# Design review: a nanobody against archaeal MCM

The target was the archaeal minichromosome maintenance protein MCM, possibly a single domain of it: MDDFDFDKLMEIQRMTASRIRQESEVDNKIKILDILNDLTTRPGKKIQVEAVILEGAAQGLAESEVLATLDALTSDGMLIKPDIGYVQLS

The starting binder was a nanobody (VHH): EVQLVESGGGLVQPGGSLTLSCAASGSISSLILVAWYRQAPGKKRELVAGIFRGGNTFYMDSVKGRFTISRDNAKNSVYLQMNSLRAEDTAVYYCAARDSAGPGKTYWGQGTLVTVSS

Structure prediction before any mutation:
């Protein structure tokens, strides 16, 4: 008997996956900000993106997650990109 | 384990001010970062502002100059002073924190509603 709406089940699964991804992105922002705060030993210091990738890996973040998070933080206005390969806390 | 409780939300006219509070059940000095997020209906939760244990702060562009985050260790609380409020600031505001212990868990409050409307 196929009384259960399979399309409804798939929609519920998509909504759940979207919520989990959204919560993961929020946690990644805080982790990356922690890393940048530790690396920024003086105001206005430029931080190499590769240094952030290395520290992110130590915290279980893939390189793609670090890069995506840096872009999101830049779009939010919390970072700037002063040069190619660098980020800086705003 | 840390529990966070937000308060201070409410209805306010555009141009008005509100102060949000985030009270922690454990010592706030063990928290390396305390931040405010907000979420409007149908939108992604967004990081608004934060304060590190060392006192450094950060803000999203749209709130810079209008919002100020501060910490009072004696009261075990973090505050978000919101001035010059706009309709676009309407959201449920969440306090979030990270501690230095364990696998880097993020703790969340239940949220407080801010409505900016005429």

Residues are numbered sequentially along each chain, not by an antibody scheme. All structures and outcomes here were predicted computationally and have not been tested by experiment.

The site centred on a target helix and neighbouring loops. Along the helix, binder L33 lay against target I30, binder F52 and F58 covered the target's own L33, and binder R98 formed a salt bridge with target D34. Binder N56 hydrogen-bonded to target N37. The nanobody's framework reached to either side, with Y37 and W108 on target V26, and L47, D61 and K64 along target D76 to M78.

## Step 1: S100→A

Taken alone, S100→A was predicted to bind less tightly than the starting design. This CDR3 serine had no lasting contact with the target, and the variant could not be placed reliably, so the contacts did not explain the loss. The replacement was dropped.

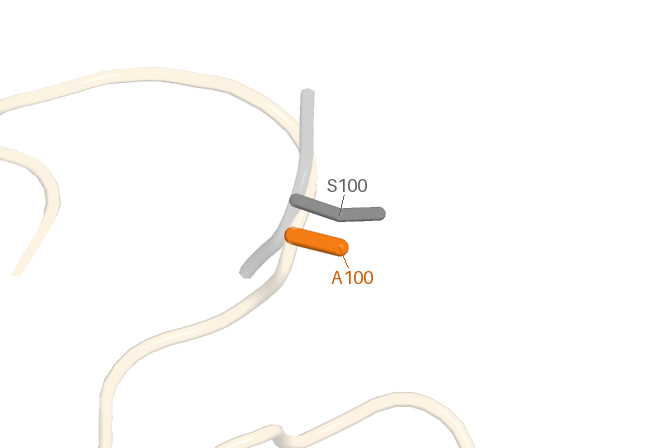
S100→A, with the old side chain gray and the new one orange; target residues, blue in close-ups, are too distant to appear here. The close-ups each come from a single predicted structure, whose polar contacts are dashed; only those that persist from model to model count as bonds in the text.

## Step 2: F52→M/G104→N

The F52→M/G104→N variant's predicted affinity sank below that of the starting design, which stayed the lead. In CDR2, F52 had rested on target L33 and N37, while G104 in CDR3 had no consistent partner. No dependable binding mode emerged. Trading a flat ring for a flexible chain may have cost packing, but losing glycine's backbone freedom could also have mattered.

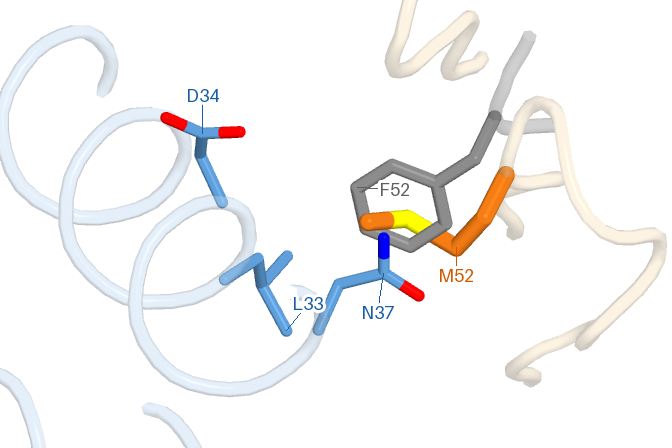
F52→M beside target L33, D34 and N37.

## Step 3: F58→N

With F58→N, computed affinity diminished, and the starting design was kept. The CDR2 phenylalanine had covered target L33 and M78, both hydrophobic. The variant's placement was uncertain, but a small, polar amide was probably a poor substitute for a ring on that patch.

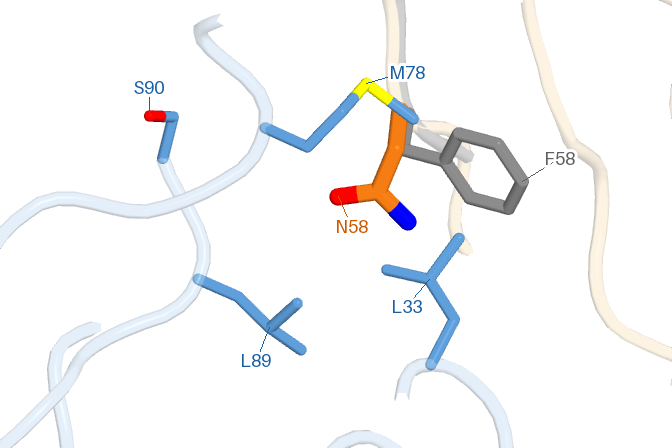
F58→N with target L33, M78, L89 and S90.

## Step 4: L33→S/F58→D

When the binder took on L33→S/F58→D, its modelled engagement was impaired, and the pair was set aside. It removed the CDR1 leucine from target I30 and the CDR2 ring from target L33 and M78, leaving no trustworthy model of the complex. Burying a charge against hydrophobic residues is generally costly, although this step could not separate the two effects.

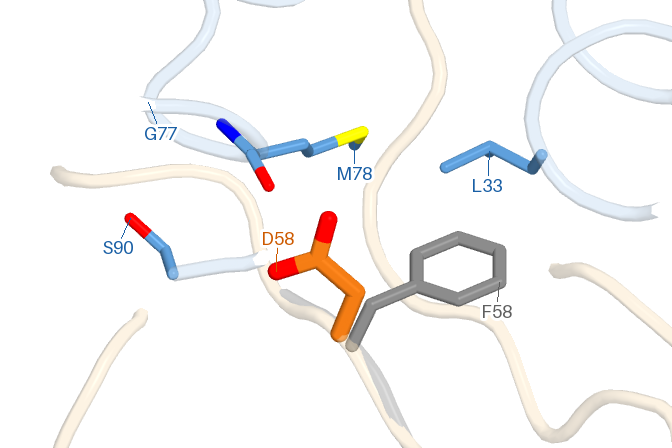
F58→D, with the variant laid onto the earlier design's pose, near target L33, G77, M78 and S90.

## Step 5: L33→N/V34→A/G104→F

Bearing L33→N/V34→A/G104→F, the binder was expected to bind less strongly, so the starting design remained the lead. Of these binder residues, only L33 had made steady contact, with target I30. The variant found no clear position. Lost packing or an altered shape of CDR1 or CDR3 could have been responsible.

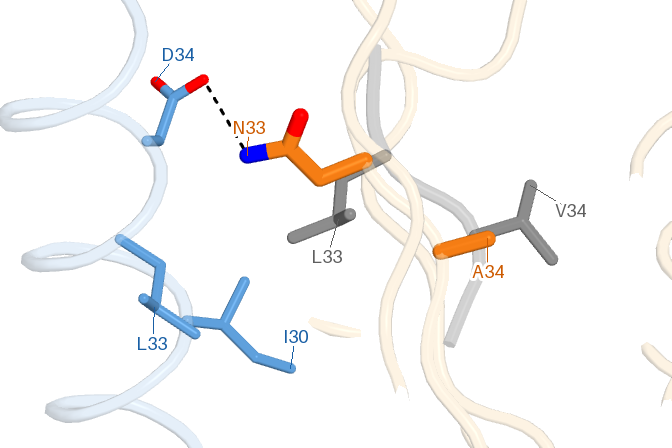
L33→N/V34→A opposite target I30, L33 and D34.

## Step 6: L33→S

Taken alone, L33→S was predicted to bind far more tightly than the starting design, and it became the current lead. Where leucine had pressed against target I30, serine hydrogen-bonded to target D34. Binder F58 picked up contact with target I30, while binder Y37 lost it.

The gain may have come from the new bond, from relieving an awkward leucine fit, or both. Because the same serine had been present in step 4, this result pointed to F58→D as the liability there.

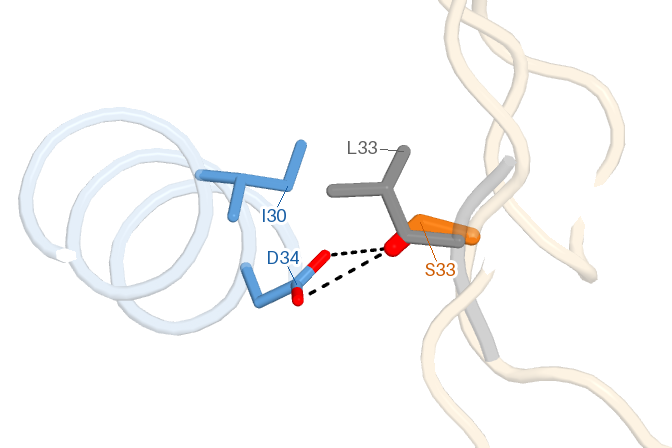
L33→S beside target I30 and D34.

## Step 7: Y59→I

The Y59→I variant's computed affinity fell far below that of the current lead, and it was discarded. The CDR2 tyrosine had only grazed target G77 and M78, and isoleucine still brushed M78. However, the binder shifted. Its M60 settled on target D76 and M78, its L47 left M78, and its D61 and K64 lost their hydrogen bonds to the backbone of target D76 and G77. The tyrosine may therefore have helped align its neighbours with this loop.

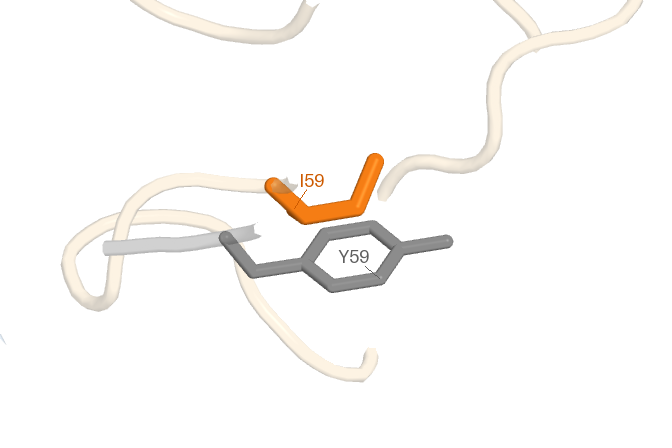
Y59→I, with no target residue near enough to be drawn.

## Step 8: S33→D/F58→N

With S33→D/F58→N, predicted affinity diminished sharply, and the current lead stood. Aspartate lay against target I30 and D34, replacing serine's hydrogen bond with a close approach of two negative charges. Binder N58 hydrogen-bonded to target N37 but gave up the ring's packing on target I30, L33 and M78.

Among other rearrangements, binder R53 gained a salt bridge to target D34, while binder I32 lost contact with that residue. Charge repulsion and lost hydrophobic cover were both plausible causes, the latter in line with step 3.

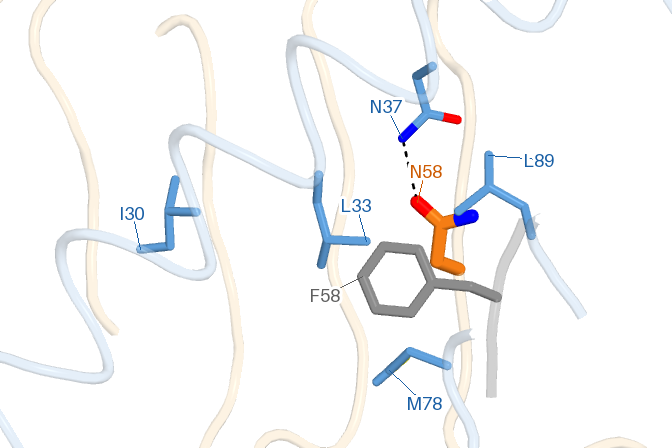
F58→N among target I30, L33, N37, M78 and L89.

## Step 9: A35→D/Y59→K/R98→K

When the binder took on A35→D/Y59→K/R98→K, its predicted engagement was severely impaired, and none of these was kept. In CDR1, A35 had sat at the edge of target I30, while Y59 had skimmed target G77 and M78. In CDR3, R98 had lain along target I30 and K31 and paired with D34.

The variant could not be positioned with confidence. An acid near a hydrophobic residue, the missing tyrosine and lysine's shorter reach could each have contributed.

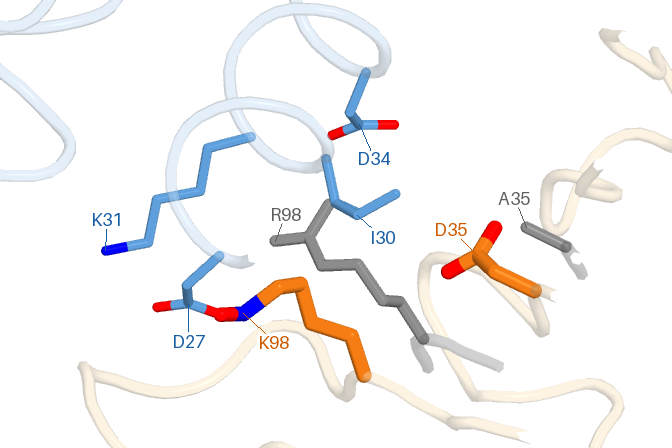
R98→K and A35→D with target D27, I30, K31 and D34.

## Step 10: A101→L/T106→Q

Bearing A101→L/T106→Q in CDR3, the binder was predicted to bind more strongly and became the current lead. Alanine had scarcely reached target Q59, whereas leucine lay across target D34, I35 and D38. Position 106 stayed peripheral, with threonine brushing target D27 and glutamine brushing D27 and I30.

The gain came despite some lost contacts, including the hydrogen bond from binder N56 to target N37. Leucine's packing was the more visible change, but neither replacement was tested alone.

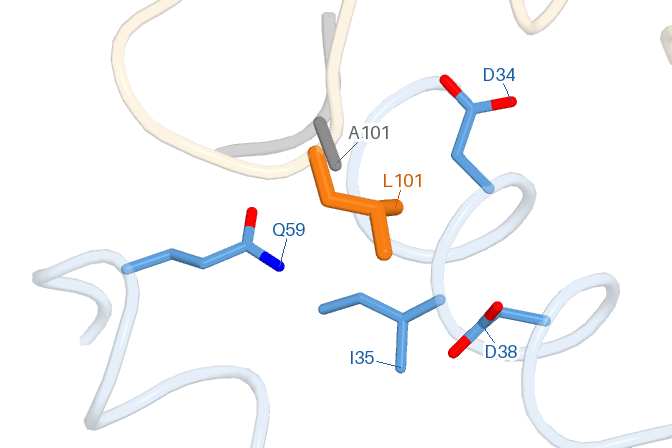
A101→L with target D34, I35, D38 and Q59.

## Step 11: S33→N/F58→N/Q106→T

Taken together, S33→N/F58→N/Q106→T gave a binder expected to hold the target far less tightly than the current lead, and it was rejected. It replaced the serine bonded to target D34, the ring on target I30, L33 and M78, and the lightly engaged glutamine. No reliable complex was available to inspect. F58→N had been unfavorable alone, which made it a suspect without clearing the others.

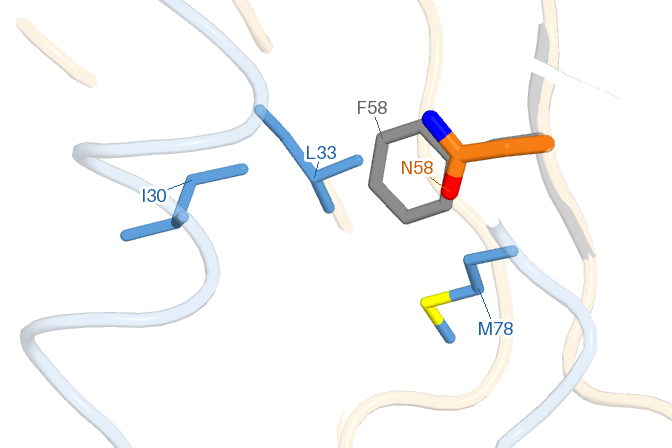
F58→N, with the variant superimposed on the earlier design's pose, beside target I30, L33 and M78.

## Step 12: S33→W/Q106→Y

The S33→W/Q106→Y variant's modelled affinity sank far below that of the current lead, which was retained. Tryptophan rested on target I30 without serine's bond to D34, and tyrosine met target V26 instead of skimming D27 and I30. The binder moved, pulling its I32 and L101 off target D34 and its R98 off target K31. One or both large rings may have disturbed its seating on the helix.

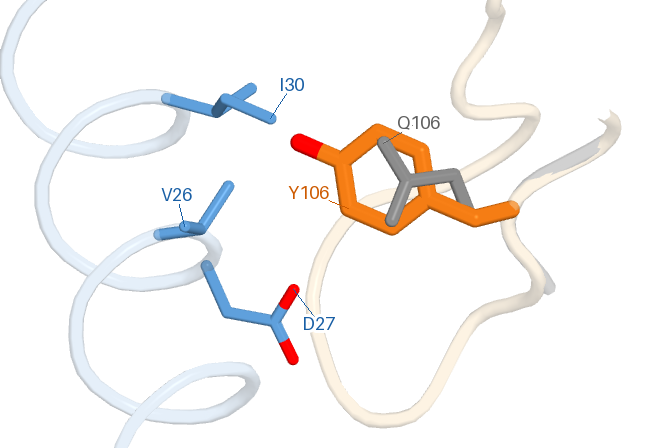
Q106→Y, with the old binder laid onto the new pose, near target V26, D27 and I30.

## Step 13: L31→F/Q106→T

With L31→F/Q106→T, predicted affinity stayed about level, and the current lead was unchanged. Neither leucine nor phenylalanine at CDR1 position 31 engaged the target steadily, and threonine lost only glutamine's faint touch on target D27 and I30. Both positions seemed tolerant, though opposing effects could have cancelled.

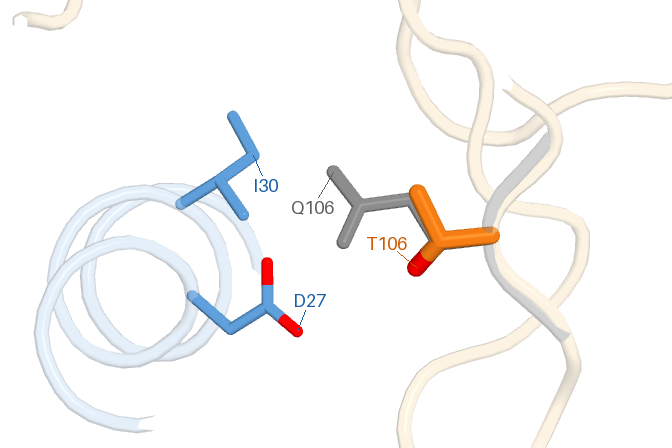
Q106→T near target D27 and I30.

## Step 14: S33→I

When the binder took on S33→I, its computed engagement was roughly preserved, and serine stayed in the current lead. Isoleucine exchanged the hydrogen bond for packing on target I30 and D34. In a shifted pose, binder L47 gained target K29 and I30, and binder N56 regained its bond to target N37, while binder I32, F58 and R98 each gave up some packing.

A hydrogen bond from position 33 thus appeared dispensable. Since isoleucine matched serine where leucine had fallen short, shape may have mattered more than polarity, although those comparisons were made in different leads.

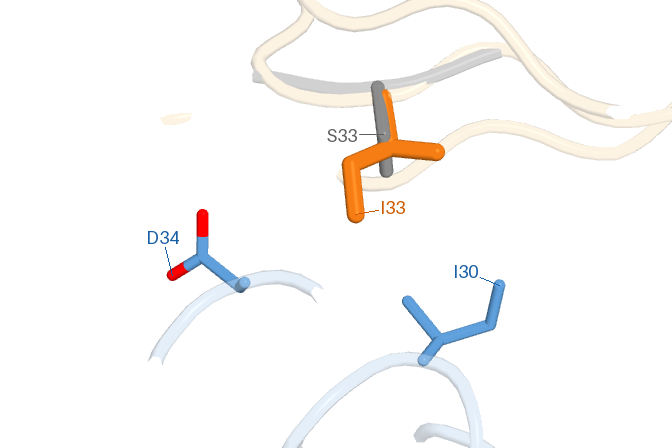
S33→I, with the old binder superimposed on the new pose, beside target I30 and D34.

## Step 15: L31→F/S100→A/L101→A

Bearing L31→F/S100→A/L101→A, the binder was modelled as binding more strongly and became the current lead. None of the new side chains contacted the target steadily, and the packing of binder L101 on target D34, I35 and D38 disappeared. As the pose shifted, binder L47 gained target K29 and I30, and binder N56 bonded to target N37. Binder F58 left target I30, and binder R98 left target K31.

The benefit was probably indirect and could not be assigned to one replacement. S100→A had been unfavorable alone in step 1, so its effect either depended on context or was outweighed here.

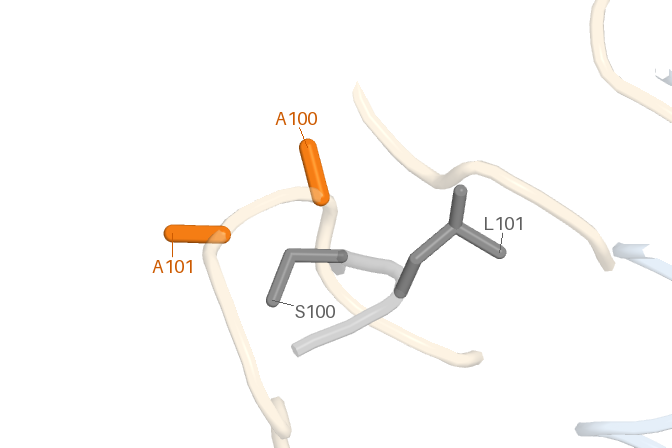
L101→A and S100→A, with the old binder laid onto the new pose and no target residue close enough to show.

## Step 16: S33→R/F52→S/P103→W

Taken together, S33→R/F52→S/P103→W were predicted to weaken binding greatly, and the current lead was kept. Binder S33 had bonded to target D34, F52 had covered target L33, D34 and N37, and P103 in CDR3 had no stable partner. The variant's binding mode was unresolved. Arginine could in principle pair with target D34, but its bulk, the missing CDR2 ring or a reshaped CDR3 may have outweighed any attraction.

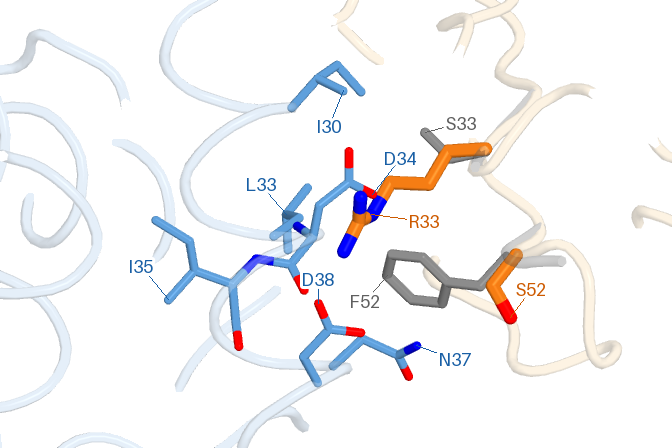
S33→R/F52→S, with the variant laid onto the earlier design's pose, near target I30, L33, D34 and N37.

## The resulting design: L31→F/L33→S/S100→A/T106→Q

The best design came from step 15: EVQLVESGGGLVQPGGSLTLSCAASGSISSFISVAWYRQAPGKKRELVAGIFRGGNTFYMDSVKGRFTISRDNAKNSVYLQMNSLRAEDTAVYYCAARDAAGPGKQYWGQGTLVTVSS

It carried L33→S from step 6, T106→Q from step 10 and L31→F/S100→A from step 15, which also returned position 101 to alanine. Its predicted binding was far better than that of the starting design, and its interface was modelled with confidence.

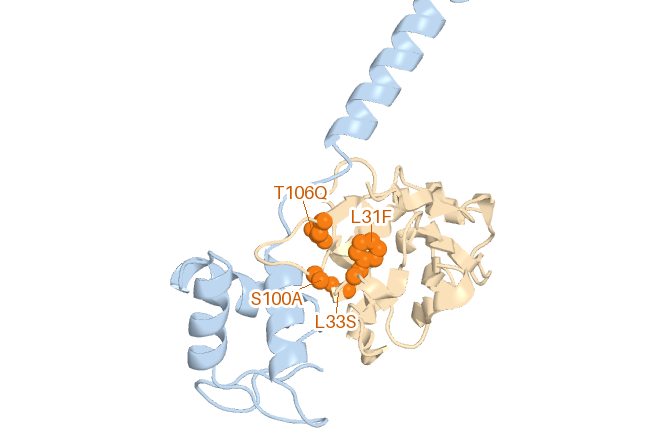
The final complex, with the target pale blue, the binder pale orange and side chains that differ from the start as orange spheres.

## What this target wants from a binder

The predictions favored aromatic rings at binder positions 52 and 58, covering target L33 and its neighbours, with binder L47 on target K29, I30 and M78. Around target D34, they favored packing from binder I32, a salt bridge from R98 and serine at position 33, where isoleucine did about as well. L33→S was the only replacement to bring a gain on its own.

Hydrogen bonds held the edges of the best model. Binder N56 met target N37, and binder D61 and K64 met the backbone of target D76 and G77, apparently supported by binder Y59. Binder Y37, Q106 and W108 engaged the target loop from Q22 to D27. Many of these residues were never varied, so their importance was inferred from structure alone.

The predictions disfavored small polar or acidic residues at binder position 58 and isoleucine at 59. Variants that replaced F52 or R98, or put asparagine, aspartate, tryptophan or arginine at 33, also fared worse, though always alongside other changes. Extra packing from position 101 was not required, and overall seating on the helix and its neighbouring loops appeared to matter more.